# Reading a nanobody interface with a transmembrane protein

The target is a transmembrane protein, or possibly one domain of it: MKWLSNFLLWLWQFPQNYIAFLVYSCLGYLCYYGKEYYGRHVIYSNYIASSFSLGDYIFALPNSPEEVLRHELGHSYQSQLLGWLYIPVIVIPSVLHNLYCGIVRKMGYRPNYYSFYTEKWADKLVEKVG

The starting binder is a 126-residue nanobody: EVQLVESGGGLVQAGDSLRLSCTASGRIPSNYIMAWFRQAPGKEREFVSVINILFGDTDYADSVRGRFSISADSAKNTVYLQMNSLKPEDTAVYYCAVRFPSFHGLNPDEERFKHWGQGTQVTVSS

Folding the sequences together gives this model.
Amino acid sequence: MKWLSNFLLWLWQFPQNYIAFLVYSCLGYLCYYGKEYYGRHVIYSNYIASSFSLGDYIFALPNSPEEVLRHELGHSYQSQLLGWLYIPVIVIPSVLHNLYCGIVRKMGYRPNYYSFYTEKWADKLVEKVG
Amino acid sequence: EVQLVESGGGLVQAGDSLRLSCTASGRIPSNYIMAWFRQAPGKEREFVSVINILFGDTDYADSVRGRFSISADSAKNTVYLQMNSLKPEDTAVYYCAVRFPSFHGLNPDEERFKHWGQGTQVTVSS
């Protein structure tokens, strides 16, 4: 049964999906359901600074082009593959790398290579989508 | 779907000023990152300046810091690059490029910019 396996995948990604529920609840009427995208739920809001993906949910700015949704789908695939490990393998290193790049830039350096593995891997997973 | 049009290039003398503009059109979300890159003949394309259209945060390459100023008119989806104290070394084709906001902030990584203009020539004679 496809919806049974979808439910089990939802539970496998429970931390990400729970955080997505909290974000959706906090936004309330400031967001709206947009569409289903490759089995994910795209939620639009003008009150987020950028798009992001949490488990089965993609939060995006209205009028985001397909490339934005496809990139976030990559992070959703990472979440399905890693389950509960998504946070220590993807989220935490991405946050630390982003802080590092911000600090180095303020010190007057321009790091030559910002393509972090989390972003390269997300793009690789969806390279042939769409 | 996203289209970029540069304008304002030309021939000027060293020490002069020039203002480039870039207008984005098509399906564009309310926030995006716009940057200027340049490529001199026979050289690799290099970063010049970047701006977040919504928040106005900016950054500059060290070679142009203090001489160039980037600004935006978000109502017109237009970004301006004011180039002052131009040097012959600034001679290049200037490109504007757009990417959408990500966790990387103002990261000028060329690979993340998927939408590029056709470029405008700036020539600075000595």

The site combines target helices, bearing E67, V68, S94, N98 and E119, with loops around A49, P65 and R110. The binder meets it mainly through CDR3, its third binding loop. Numbering is sequential along each chain rather than by an antibody scheme.

All structures and binding effects here are computed, not measured, and may be mistaken. Each trial alters the incumbent, the best design so far.

## Trial 1

Problem: What do F55L in CDR2 and D109G in CDR3 do together?

Solution: They are predicted to be helpful, and this design becomes the incumbent. Binder F55 rests against target A49, while binder D109 touches target Y114 and hydrogen-bonds to S115. Neither smaller successor keeps a lasting contact, and binder F103 stops resting against target N98. However, binder L54 takes over at A49, and the backbone of binder P101 gains hydrogen bonding with target S51. The loops may settle better, but neither replacement can be credited alone.

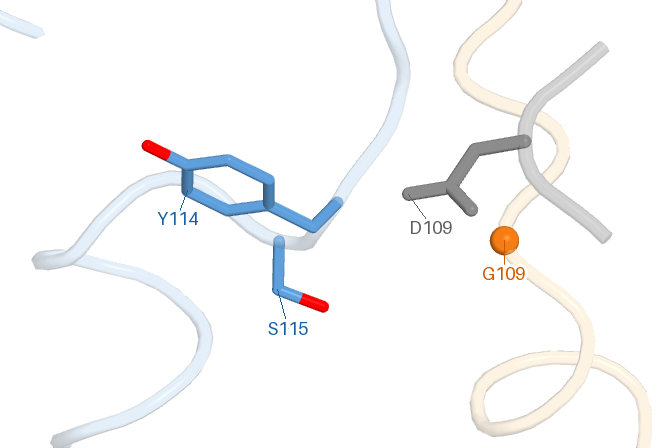
D109G beside target Y114 and S115, with the old side chain gray, the new one orange and target residues blue. The close-ups each come from a single predicted structure, whose polar contacts are dashed; the discussion ignores those that don't recur across predictions.

## Trial 2

Problem: How does H104D in CDR3 fare?

Solution: It brings a large predicted loss, so the incumbent stays. Binder H104 lies against target S94 and E119, hydrogen-bonding to the latter. The variant cannot be placed reliably. Aspartate probably suits this spot poorly because it brings a negative charge toward a glutamate.

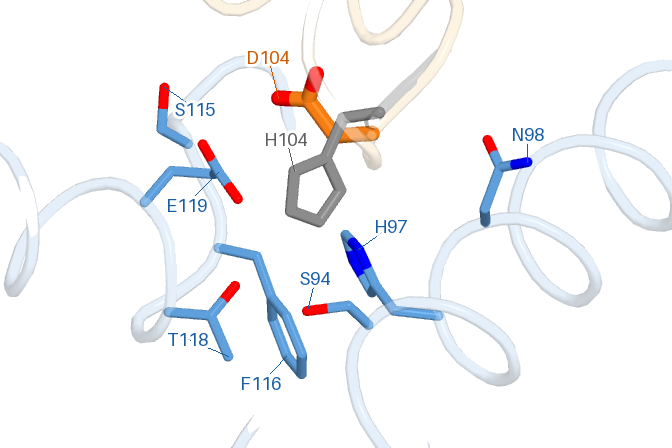
H104D with target S94, N98 and E119.

## Trial 3

Problem: What happens when F100Y, also in CDR3, accompanies H104D?

Solution: The modelled interface deteriorates sharply, and the pair is dropped. In the incumbent, binder F100 sits against target P65, E67 and V68, and binder H104 engages target S94 and E119. No dependable arrangement emerges for the variant. Since H104D is damaging by itself, this says little about tyrosine.

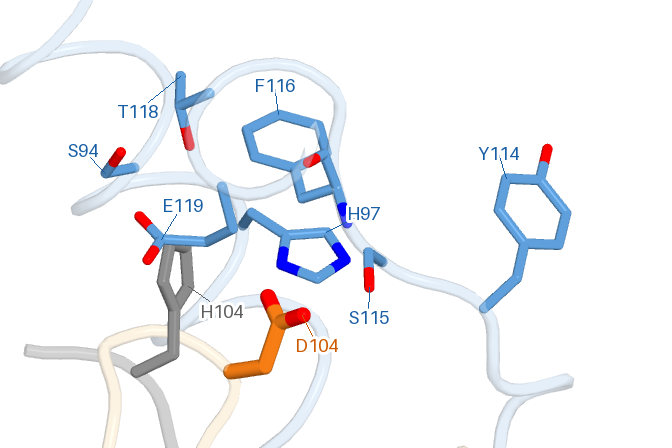
H104D, overlaid on the earlier pose, with target S94, F116 and E119.

## Trial 4

Problem: What does F100Y do alone?

Solution: It is predicted to be very harmful and is not kept. Tyrosine adds only a hydroxyl to the binder ring that meets target P65, E67 and V68, yet the binding geometry becomes uncertain. Proline and valine offer a nonpolar surface, where the hydroxyl may lack room or a hydrogen-bonding partner.

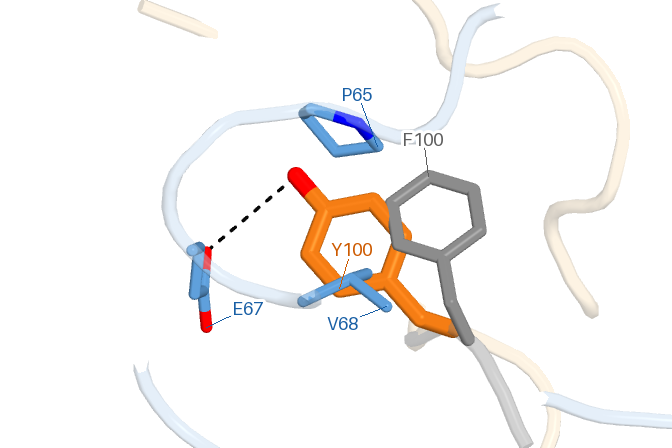
F100Y with target P65, E67 and V68.

## Trial 5

Problem: What follows from the adjacent CDR3 replacements P101N and S102L?

Solution: The variant is predicted to bind more weakly, leaving the incumbent in place. Binder P101 touches target S50 and bonds through its backbone to S51, while binder S102 hydrogen-bonds to target E72. Afterwards, N101 bonds to target H71 and L102 leans on S50. Binder F103 also loses its backbone bond to S51.

A new salt bridge from binder D59 to target R110 evidently does not compensate. Proline's rigidity and serine's hydroxyl may both help position the loop, though their effects are not separated.

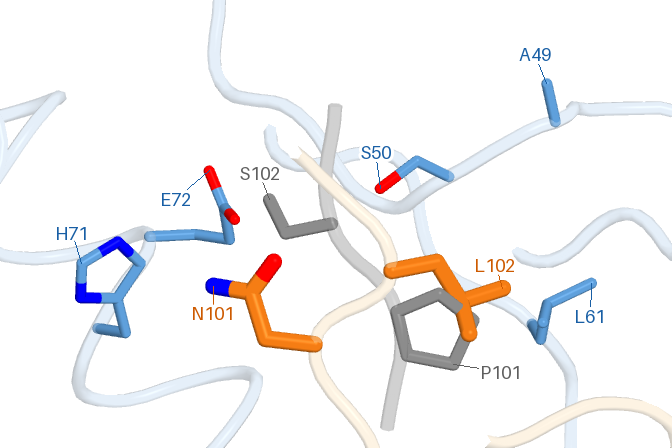
P101N and S102L with target S50, H71 and E72, the old binder overlaid on the new pose.

## Trial 6

Problem: What is the effect of G105H in CDR3?

Solution: The modelled interface improves greatly, making this the incumbent. Binder G105 offers only a backbone hydrogen bond to target N98, whereas histidine reaches target E119. The backbone of binder L106 now bonds to N98, and binder F103 gains contact with target F52 and V91, although binder K114 leaves target E67. The polar ring plausibly suits the acidic neighbor while helping seat F103 against nonpolar residues.

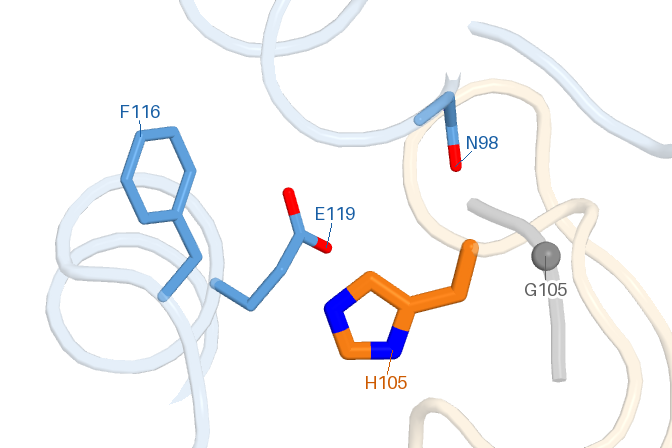
G105H with target N98, F116 and E119.

## Trial 7

Problem: How do F100Y and H104D behave with H105 present?

Solution: The predicted loss is large, and the incumbent stands. Binder F100 now covers target P65 and V68. Binder H104 hydrogen-bonds to target H75 and S94, touches E119, and bonds through its backbone to N98. The variant has no trustworthy placement, so the damage cannot be divided between the replacements.

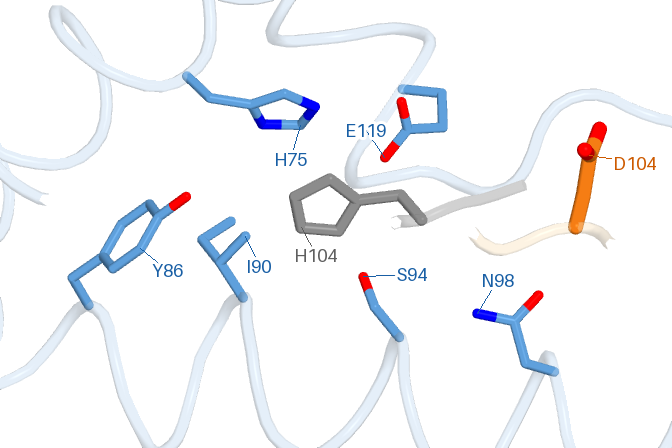
H104D, overlaid on the earlier pose, with target H75, S94, N98 and E119.

## Trial 8

Problem: And F100Y alone on this incumbent?

Solution: It is again predicted to be strongly harmful and is discarded. The binder's phenylalanine lies against target P65 and V68, but with tyrosine the model finds no convincing fit. Seeing this in both backgrounds strengthens the inference that the patch prefers an entirely nonpolar ring.

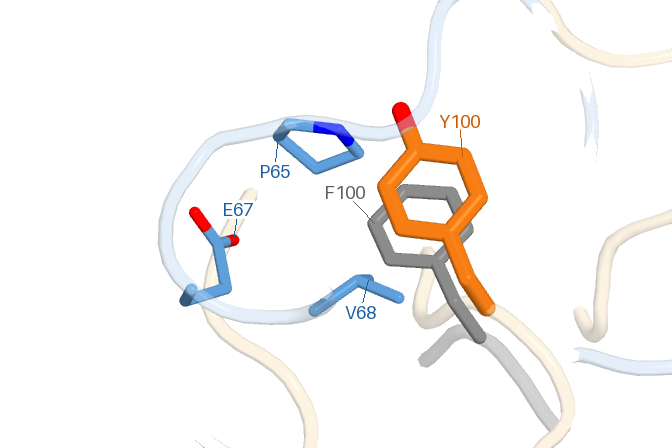
F100Y beside target P65, E67 and V68.

## Trial 9

Problem: What does the bulkier N107W do in CDR3?

Solution: It gives a predicted loss and is not carried forward. Binder N107 hydrogen-bonds to the backbone of target N98 and touches C101. Tryptophan retains these contacts and extends to target G102 and R105. Elsewhere, contacts are exchanged: binder H105 gains a bond to target H71, but binder S30, F47 and F103 lose target N46, R110 and V91, respectively. Accommodating the large ring may disturb the wider fit.

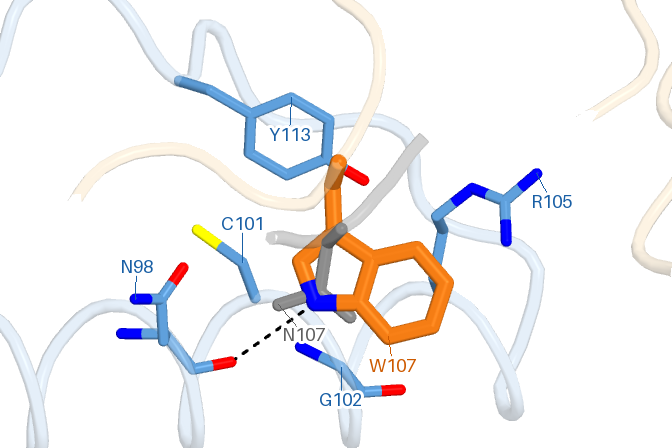
N107W with target N98, C101, G102 and R105.

## Trial 10

Problem: What comes of pairing F103H with L106S in CDR3?

Solution: Binding is predicted to be much weaker, so both are rejected. Binder F103 nestles against target F52, V91 and V95. Histidine keeps the backbone bond to target S51 but turns to H75 and Y113, and S106 lacks the backbone bond that L106 makes to target N98. The binder shifts, and its H104 loses target S94. Leaving the nonpolar patch is a likely cost, although neither replacement is tested alone.

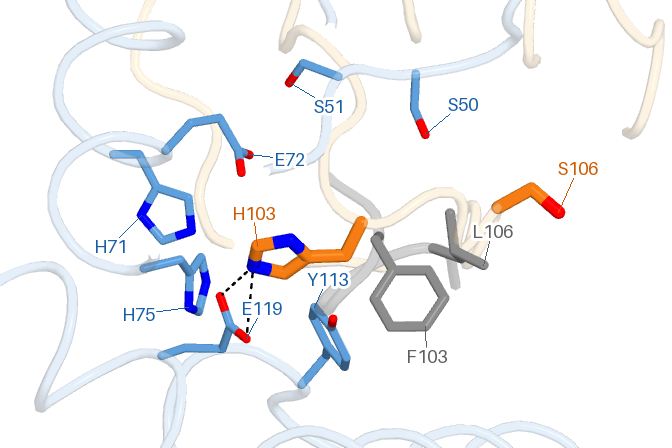
F103H and L106S with target S51, H75 and Y113.

## Trial 11

Problem: What does H104D do by itself with H105 next door?

Solution: The modelled interface deteriorates badly, and the incumbent remains. Aspartate preserves the binder's hydrogen bond to target S94, but gives up histidine's contacts with H75 and N98 and sits near the like charge of E119. Binder F103 also loses target V91. Repulsion from E119, together with the missing ring, could explain every loss seen with this replacement.

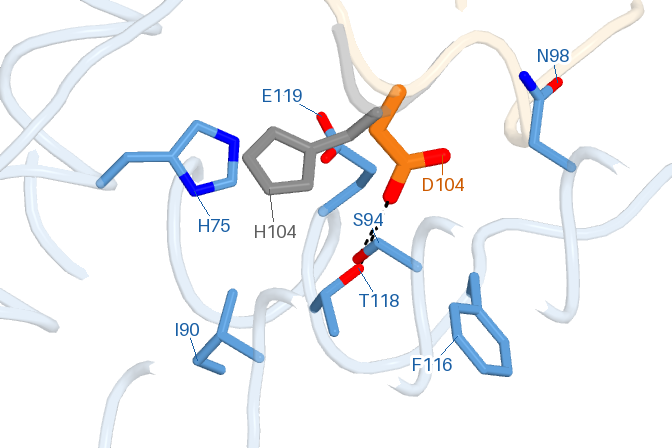
H104D with target H75, S94, N98 and E119.

## Trial 12

Problem: How does S30G in CDR1 affect the design?

Solution: It is predicted to be harmful, so serine stays. Binder S30 hydrogen-bonds to target N46, whereas glycine only grazes target L61 and P62. Despite a new bond from binder H104 to target E119, binder F103, L106 and N107 lose contacts with target V91, N98 and C101, respectively. Serine may provide an outer anchor that steadies the whole interface.

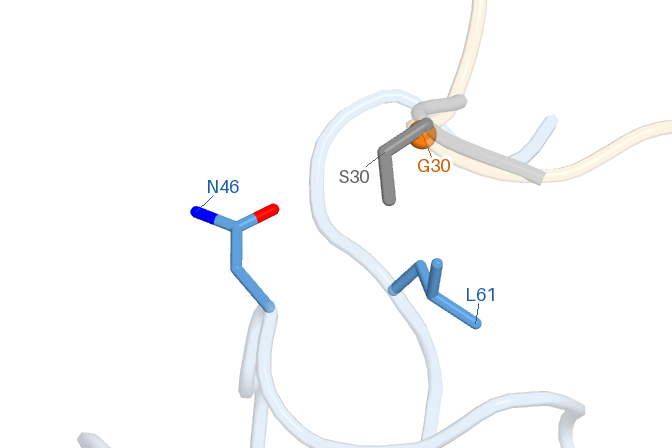
S30G with target N46 and L61.

## Trial 13

Problem: What results from R112L in CDR3?

Solution: The variant is predicted to bind more weakly and is set aside. Binder R112 has no persistent target partner in the incumbent, while leucine reaches target Y113 and Y114. That pairing looks chemically reasonable, but binder S30 loses target N46 and binder F103 loses target V91. These indirect changes may matter; the local contacts do not explain the result.

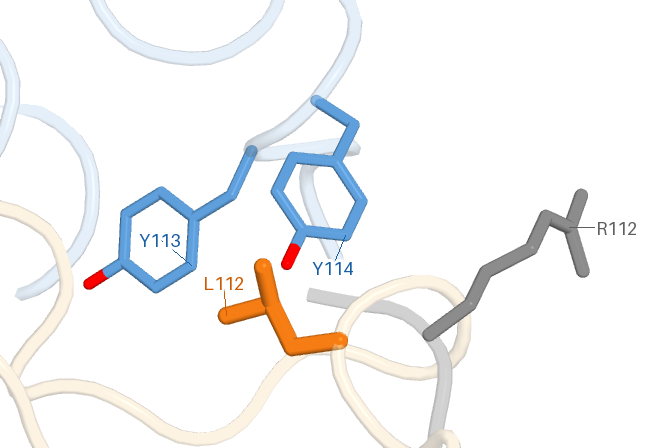
R112L with target Y113 and Y114.

## Trial 14

Problem: What if L55F restores the original CDR2 residue while F100H changes CDR3?

Solution: A large predicted loss follows, and neither is adopted. Binder L55 makes no consistent target contact, while binder F100 meets target P65 and V68. The variant's position is unresolved. A polar histidine could suit that patch poorly, as tyrosine seems to, but L55F may contribute.

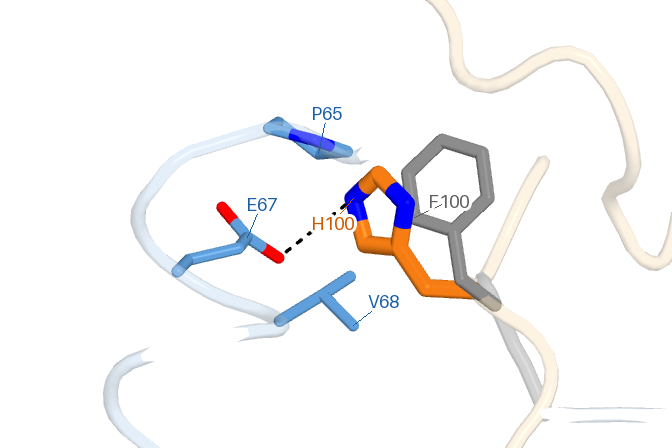
F100H with target P65, E67 and V68.

## Trial 15

Problem: How do L54Y in CDR2 and P108R in CDR3 fare together?

Solution: They are predicted to be very harmful, and the incumbent holds. Binder L54 rests against target A49, and binder P108 just brushes target R105. No reliable complex emerges afterwards. Tyrosine might crowd A49, or arginine might loosen the loop and repel R105, but both explanations are conjecture.

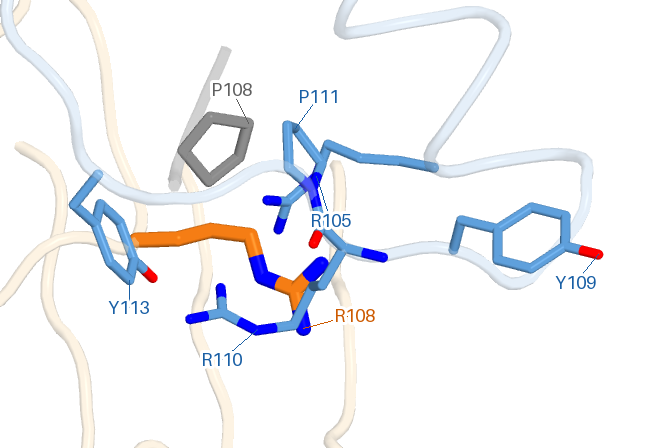
P108R, overlaid on the earlier pose, with target R105, R110 and Y113.

## Trial 16

Problem: What do S102G and H105P do in CDR3?

Solution: The modelled interface deteriorates severely, so the pair is not retained. Binder S102 hydrogen-bonds to target E72, and binder H105 contacts target E119. The variant has no well-supported placement. Glycine removes the hydroxyl, while proline removes the histidine ring and constrains the backbone; either could unsettle the loop.

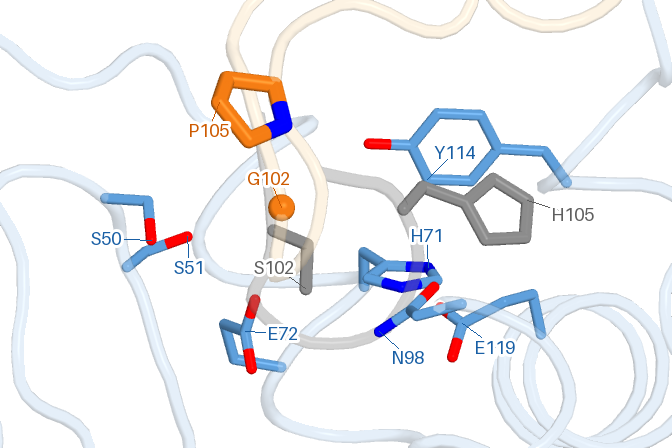
S102G and H105P with target E72, N98 and E119.

## The resulting design

The overall best comes from trial 6 and carries F55L, D109G and G105H: EVQLVESGGGLVQAGDSLRLSCTASGRIPSNYIMAWFRQAPGKEREFVSVINILLGDTDYADSVRGRFSISADSAKNTVYLQMNSLKPEDTAVYYCAVRFPSFHHLNPGEERFKHWGQGTQVTVSS

It is predicted to bind much more tightly than the starting nanobody, with moderate confidence in the modelled interface.

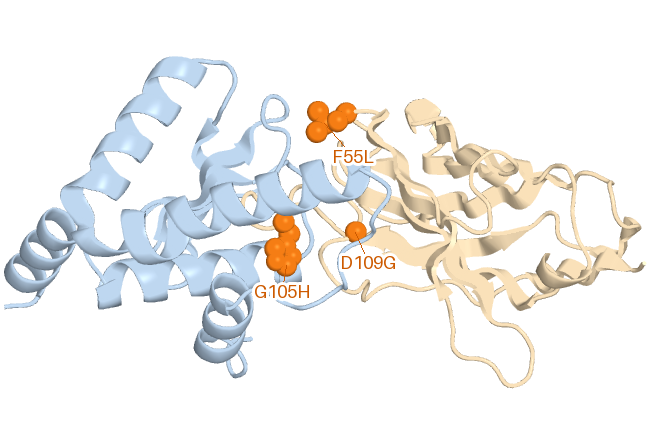
The final complex, with the target pale blue, the binder pale orange and side chains differing from the start as orange spheres.

## What this target wants

The predictions favor an interface carried by binder positions 100 to 107. Single replacements support phenylalanine at 100 against target P65 and V68, histidine at 104 among target H75, S94 and E119, and histidine at 105 beside E119. They also support modestly sized asparagine at 107 and a hydrogen-bonding serine at 30, facing target N46.

Paired replacements suggest, less firmly, keeping binder P101 by target S51, S102 bonded to target E72, and nonpolar F103 against target F52, V91 and V95. Leucine at 55 and glycine at 109 are favored as a pair.

The predictions discourage negative charge at binder position 104, a polar ring at 100, and pursuing extra contact through tryptophan at 107 or leucine at 112. Added contact appears most useful when the rest of CDR3 stays well seated.